The target is a type II toxin-antitoxin system toxin of the PemK/MazF family, from Actinomycetota. The binder is a 69-residue minibinder.

Target sequence: MASTDEIWLTDFGEPYPGEPAWHRPSLVIGPPDTFGLSFPFVVLLPMTTTSRGLSIHIEVEPSVDNGLDETSYVQCELIRSVNAQRLTHLLGSIETHLSVQVKEVVRTILGY

Starting binder: SKAEKELYKAMKEAAKKAIKLIKKGEVTREKVIKLGQKVFKVFQKGGDADDPKVQDFMLFIGLILLMLQ

Modelled complex:
């Protein structure tokens, strides 16, 4: 049962172009808890270790709290809703100041 | 399938209502939650959480709720 700001190892099935692996960390930005505990969807942002220098990618340094193994980038433009069963392992939680930055980028991408 | 067609119809109707509320400036979290709950009840009859059309609808609802925080 995933919560906002958690980072989960996620099984994406078919690889996206430019992605090196089937399993990738993802930042959960919105389980709609208001729909009950059996609600099977989460809204997430994939993460990559590939630096592309984009302002819409948020850099996250590994920490004990977030559970990442190496510097990673939140790909805010790749927002999606997935079956929660694709979340396989909780890695940790993103730092609050980075969560704020991520939400600001998402709002900007949506035109707010 | 019959359950799948019922779900797609419910999602289409809910999306139309949500867009209408947004265009009128009348959208609220309560109204969007109600629309999402109505569709989720239909989903529980036999929906597929891996169906991209269902995932897109839930993303749409989730994004509206995020913006209305």

The site on the target includes a loop carrying Phe35, Phe39 and Pro40, strand residues such as Phe41, Val43 and Ser81, and a helix bearing Arg107 and Leu110. All structures and outcomes here come from computation, not experiment. Every replacement is in the binder and is made on the best design so far.

## Trial 1

Problem: Binder Ile33 packs against target Thr34, and binder Ala49 against target Pro40, Phe41 and Asn83. Is the variant with Ile33Met and Ala49Leu worth pursuing for binding?

Solution: No, it is predicted to bind far worse. No reliable complex emerges, so contacts cannot explain the loss.

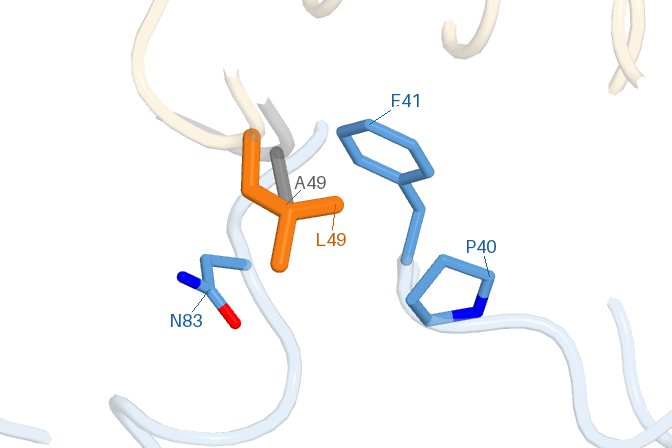
Ala49Leu near target Pro40, Phe41 and Asn83, with the old side chain gray, the new one orange and target residues blue. These views use one predicted model apiece and draw its polar contacts as dashes; only those that persist from model to model count as bonds in the text.

## Trial 2

Problem: Binder Phe40 rests on target Phe39 and Pro40, binder Ile61 meets target Phe35, and binder Gly62 has no steady partner. How do Phe40Tyr, Ile61Met and Gly62Tyr together stack up against the best design so far?

Solution: Ahead of it in predicted binding, and all three are carried forward. Tyr40 adds hydrogen bonds to the target backbone at Leu37 and Ser38, while Met61 keeps the Phe35 contact. Tyr62 covers target Ile29, Gly30 and Val43 and hydrogen-bonds to the Ile29 backbone. The tyrosines plausibly help by pairing polar groups and filling unused space, though neither is tested alone.

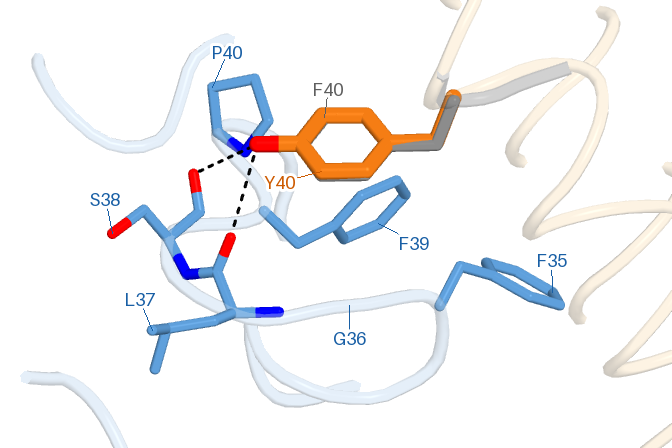
Phe40Tyr beside the target loop from Phe35 to Pro40.

## Trial 3

Problem: The replacements are Phe43Leu, Gln55Arg and Leu59Val. The old residues touch, respectively, target Pro40 and Phe41; Phe41 and Ser81; and Val43, Ile79 and Arg80. What happens to affinity?

Solution: Predicted affinity falls sharply, and the binder finds no dependable placement. Shrinking two hydrophobic side chains while adding a charge may be too disruptive.

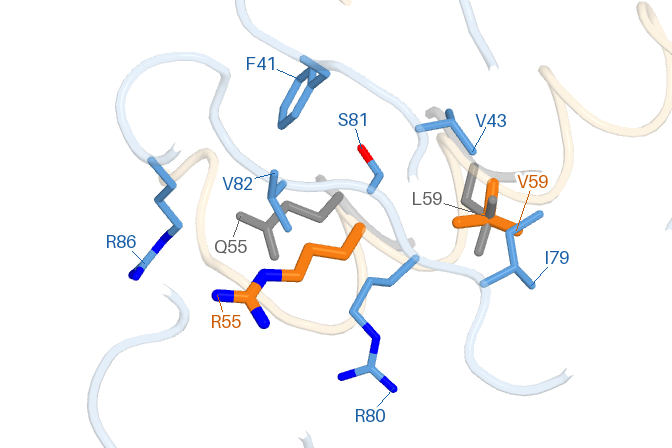
Leu59Val and Gln55Arg near target Phe41, Val43, Ile79 and Ser81.

## Trial 4

Problem: Binder Phe43 and Leu59 still lie on the target patches around Phe41 and Val43. Is the variant with Phe43His and Leu59Gln an upgrade or a downgrade?

Solution: A large downgrade in predicted binding, again without a trustworthy structure. More polar side chains probably suit these oily surfaces poorly.

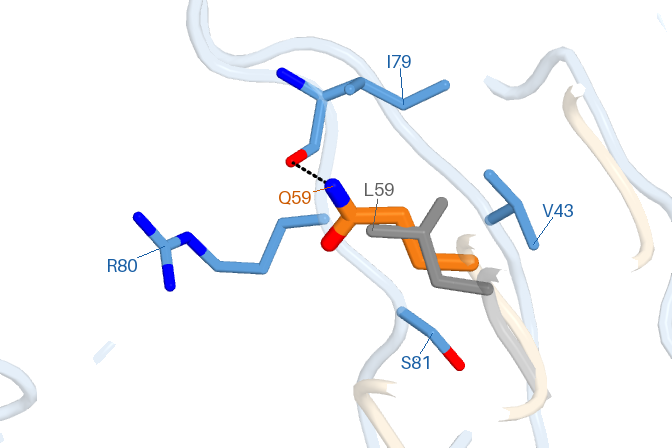
Leu59Gln near target Val43, Ile79, Arg80 and Ser81.

## Trial 5

Problem: Binder Tyr40 hydrogen-bonds to the target loop, and binder Leu66 contacts target Val106 and Arg107. Do Tyr40Phe and Leu66Thr reduce binding?

Solution: Yes, predicted binding drops. Phe40 keeps the packing but, lacking a hydroxyl, loses the hydrogen bonds. Thr66 only grazes target Tyr112. Either loss could be responsible.

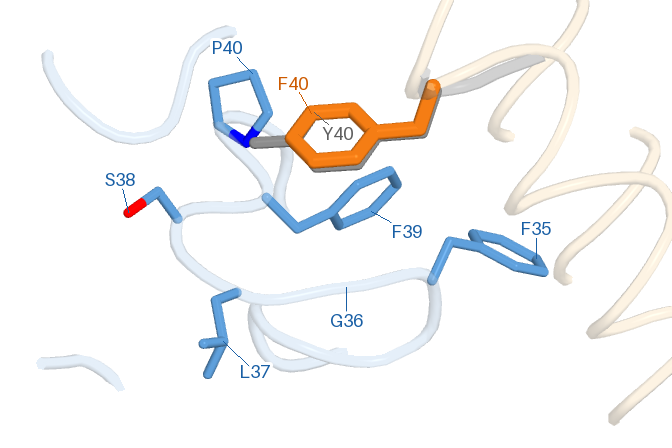
Tyr40Phe beside target Leu37, Ser38, Phe39 and Pro40.

## Trial 6

Problem: With binder Tyr40 on the target loop and binder Leu59 on target Val43, Ile79 and Arg80, do Tyr40Phe and Leu59Ile hurt or help?

Solution: They hurt predicted binding badly. The loop hydrogen bonds vanish again, and Ile59 touches target Ser81 but leaves Val43. The steeper fall than in trial 5 suggests that isoleucine, branched close to its backbone, fits poorly here.

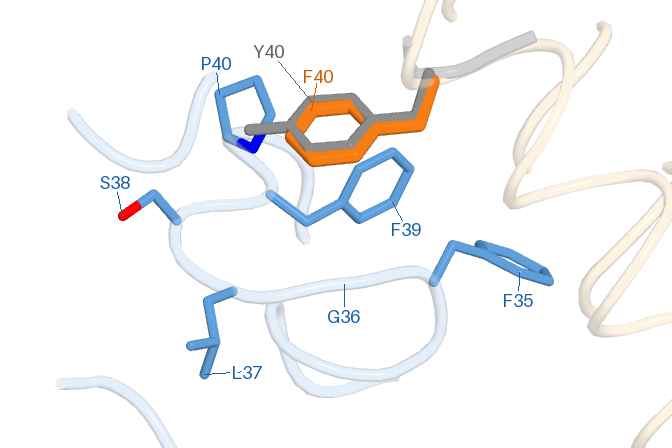
Tyr40Phe against target residues Phe35 through Pro40.

## Trial 7

Problem: Binder Gly36 brushes target Phe35, binder Phe43 sits on target Pro40 and Phe41, and binder Met58 on target Phe39 and Phe41. Is combining Gly36Val, Phe43Leu and Met58Phe worth pursuing?

Solution: No, it is expected to bind worse. Val36 packs against target Phe35 and Phe39, and Phe58 adds Phe35. However, Leu43 loses target Pro40, and binder Tyr40 loses its hydrogen bond to target Leu37. These losses may outweigh the gains.

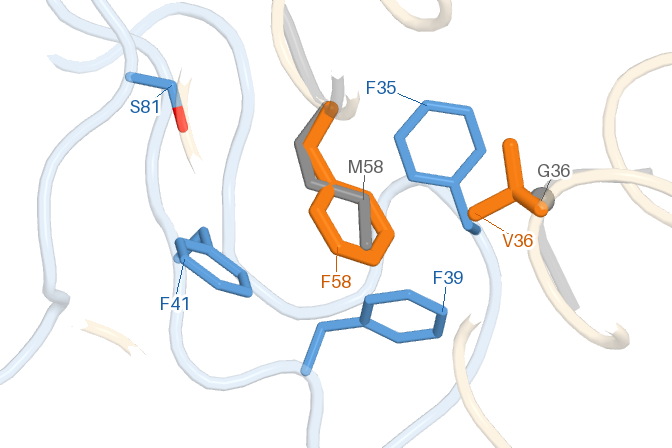
Met58Phe and Gly36Val among target Phe35, Phe39 and Phe41.

## Trial 8

Problem: Binder Met58 lies against target Phe39 and Phe41, while binder Gln69 skims target Arg107. How does the variant with Met58Phe and Gln69Ser compare with the best design so far?

Solution: Far ahead in predicted binding, and both replacements are kept. Phe58 touches target Phe35, Phe39 and Phe41, a natural setting for an aromatic ring. Ser69 hydrogen-bonds to target Arg107, and binder Tyr40 now reaches target Phe35. The credit cannot be divided, but trial 7's loss probably comes from its other replacements.

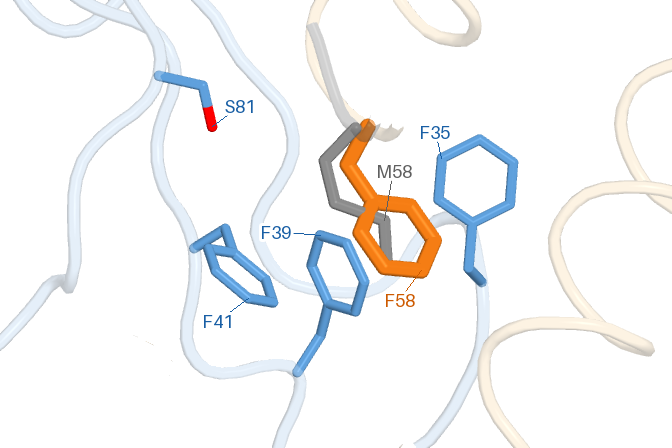
Met58Phe beside target Phe35, Phe39, Phe41 and Ser81.

## Trial 9

Problem: Binder Tyr40 spans the target loop from Phe35 to Pro40, and binder Leu59 touches target Val43 and Ile79 through Ser81. What happens to affinity with Tyr40Asn and Leu59Phe?

Solution: Modelled affinity falls steeply. Asn40 still hydrogen-bonds to the loop backbone but packs only on target Phe39. Phe59 keeps leucine's partners, yet binder Ala49 and Asp50 lose target Asn83. Hydrogen bonds may not substitute for a ring at 40, or the bulk at 59 may shift the binder.

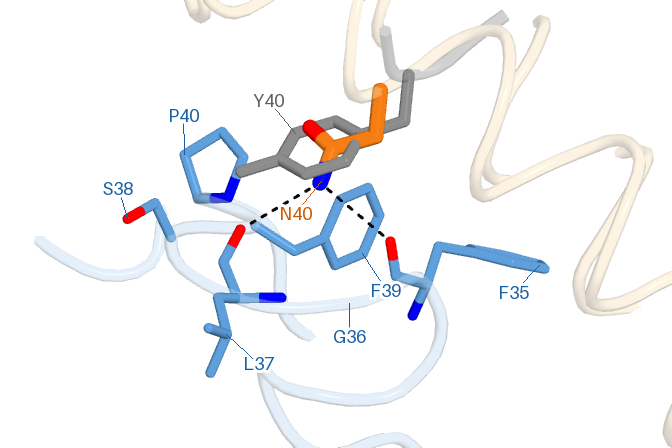
Tyr40Asn near target Phe35, Leu37 and Phe39.

## Trial 10

Problem: Binder Ala49 meets target Pro40, Phe41 and Asn83, binder Phe58 the phenylalanine cluster, and binder Leu63 target Leu110. Are Ala49Met, Phe58Leu and Leu63Ala together an upgrade or a downgrade?

Solution: A severe predicted downgrade, with no credible docking. Lost hydrophobic bulk at 58 and 63, or crowding at 49, could be the cause.

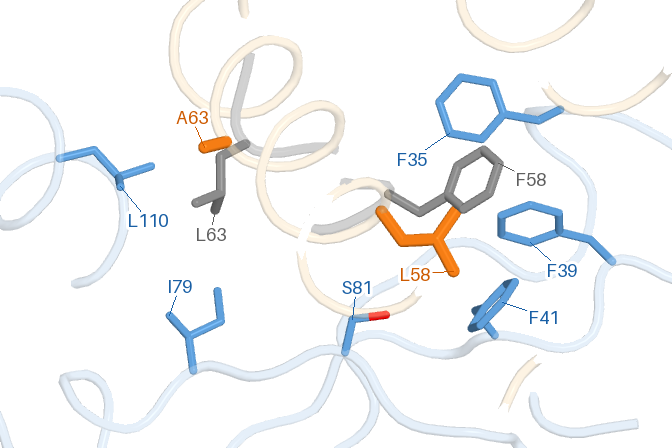
Phe58Leu and Leu63Ala, laid onto the earlier design's pose, near target Phe35, Phe39, Phe41 and Leu110.

## Trial 11

Problem: Binder Gln44 grazes target Leu37, binder Ala49 sits on target Pro40, Phe41 and Asn83, and binder Tyr62 packs around target Ile29, hydrogen-bonding to its backbone. Do Gln44Lys, Ala49Pro and Tyr62Phe reduce binding?

Solution: No, predicted binding roughly holds, and the variant is not adopted. Lys44 makes no lasting contact, while Pro49 and Phe62 preserve the packing. Phe62 cannot form the hydrogen bond, suggesting that the ring matters more than the hydroxyl here.

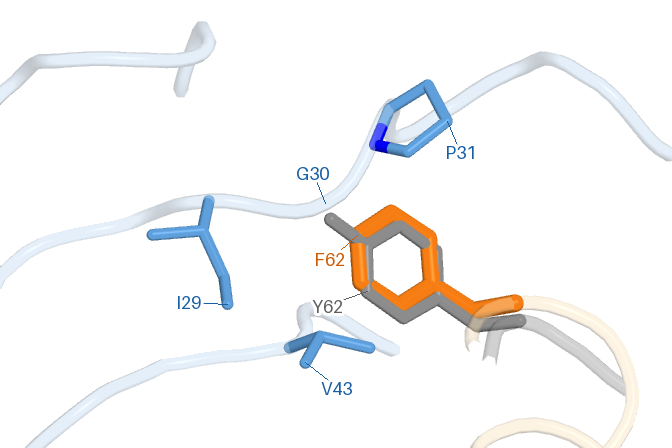
Tyr62Phe against target Ile29, Gly30, Pro31 and Val43.

## Trial 12

Problem: Binder Gln55 contacts target Phe41, Ser81 and Val82, and binder Leu59 covers target Val43 and Ile79 through Ser81. Do Gln55Tyr and Leu59Thr hurt or help?

Solution: They hurt predicted binding greatly. Tyr55 hydrogen-bonds to target Asn83 and Arg86, and Thr59 to target Ser81. But leucine's packing disappears, as does binder Ser69's bond to target Arg107. The new polar contacts apparently cannot make up for this.

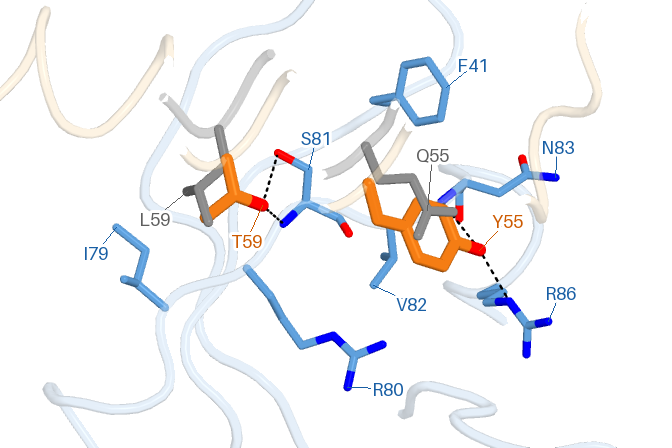
Gln55Tyr and Leu59Thr near target Phe41, Ser81, Asn83 and Arg86.

## Trial 13

Problem: Binder Gln44 lightly touches target Leu37, binder Tyr62 covers target Ile29 through Pro31 and Val43, and binder Leu65 meets target Phe35. Is the variant with Gln44His, Tyr62Trp and Leu65Phe worth pursuing?

Solution: No, its computed binding is much worse. Trp62 adds target Thr34 but drops the Ile29 hydrogen bond, and neither His44 nor Phe65 holds a partner. Binder Tyr40 and Leu66 also lose some packing, so the larger rings may push the helices out of place.

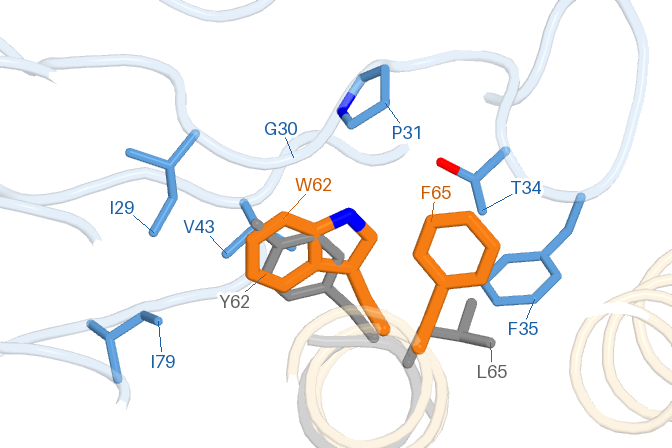
Tyr62Trp and Leu65Phe near target Ile29, Pro31, Thr34 and Phe35.

## Trial 14

Problem: Binder Gly36 just reaches target Phe35, binder Leu66 packs against target Val106 and Arg107, and binder Ser69 hydrogen-bonds to that arginine. How do Gly36Asp, Leu66Val and Ser69Ala stack up against the best design so far?

Solution: Far behind in predicted binding. Val66 trades its packing for target Leu110, and both it and Ala69 make backbone hydrogen bonds with target Arg107. Asp36 sets a charge against target Phe35, and binder Tyr40 loses its bond to target Leu37. As in trial 7, a side chain at 36 may crowd the tyrosine.

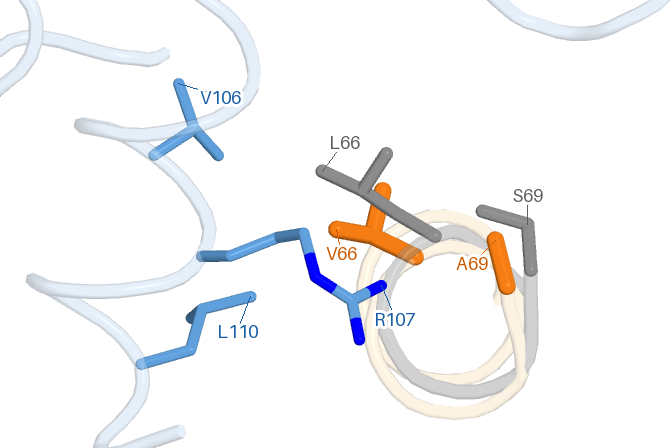
Leu66Val and Ser69Ala near target Val106, Arg107 and Leu110.

## Trial 15

Problem: Binder Tyr40, Asp50 and Ser69 hydrogen-bond to the target's loop backbone, Asn83 and Arg107, respectively. What happens to affinity with Tyr40Phe, Asp50Asn and Ser69Tyr?

Solution: Predicted affinity falls. Asn50 keeps its bond, but Phe40 only packs, and Tyr69 makes glancing contact with target Arg107. The missing hydrogen bonds are the likely cost.

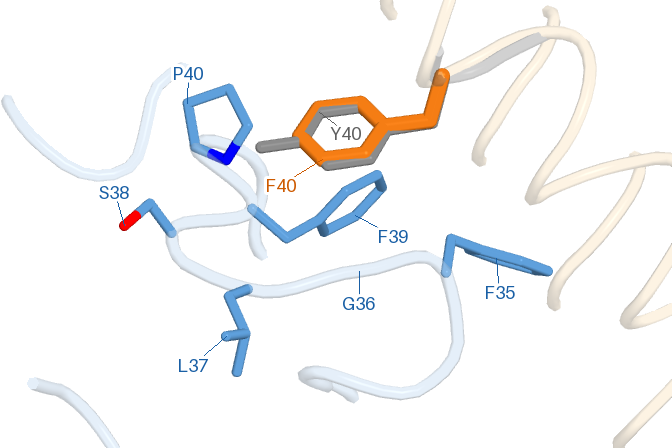
Tyr40Phe alongside target Leu37, Ser38 and Phe39.

## Trial 16

Problem: Binder Gly36 skirts target Phe35, binder Met61 packs against it, and binder Tyr40 grips its loop. Are Gly36Trp, Tyr40Leu and Met61Leu together an upgrade or a downgrade?

Solution: A large downgrade in modelled binding. Trp36 reaches target Pro31, Phe35 and Phe39, but Leu40 makes no hydrogen bonds and Leu61 no steady contact. Binder Gln37 and Phe58 also lose target Phe35, perhaps displaced by the tryptophan.

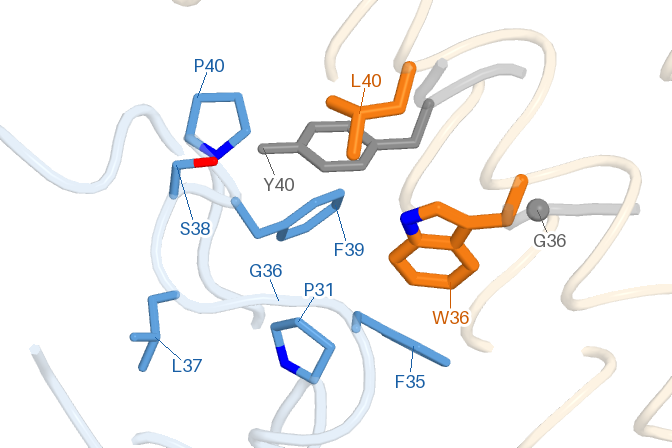
Tyr40Leu and Gly36Trp near target Pro31, Phe35, Phe39 and Pro40.

## What the target wants

The best design overall comes from trial 8 and carries Phe40Tyr, Met58Phe, Ile61Met, Gly62Tyr and Gln69Ser. It has a confidently modelled interface and is predicted to bind far better than the start.

Final binder: SKAEKELYKAMKEAAKKAIKLIKKGEVTREKVIKLGQKVYKVFQKGGDADDPKVQDFFLFMYLILLMLS

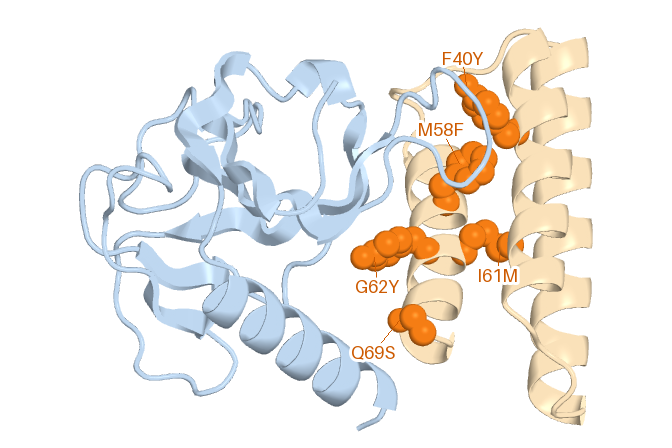
The final complex, with the target pale blue, the binder pale orange and side chains that differ from the start as orange spheres.

Since replacements are always tested in groups, lessons about single positions are inferences. The predictions favor aromatic binder residues around the target's phenylalanines: Phe43, Phe58, and Tyr40, whose ring packs while its hydroxyl can bond to the loop backbone. At binder position 62, tyrosine or phenylalanine covers target Ile29 and Val43. The predictions also favor leucine at 59, where every variant with a substitute fares far worse, along with Leu66 and Ser69 against the target's Arg107 helix and Met61 and Leu65 against its Phe35.

They disfavor adding a side chain at binder position 36, placing long ones at 49, enlarging 62 and 65 together, and trading hydrophobic packing for extra hydrogen bonds.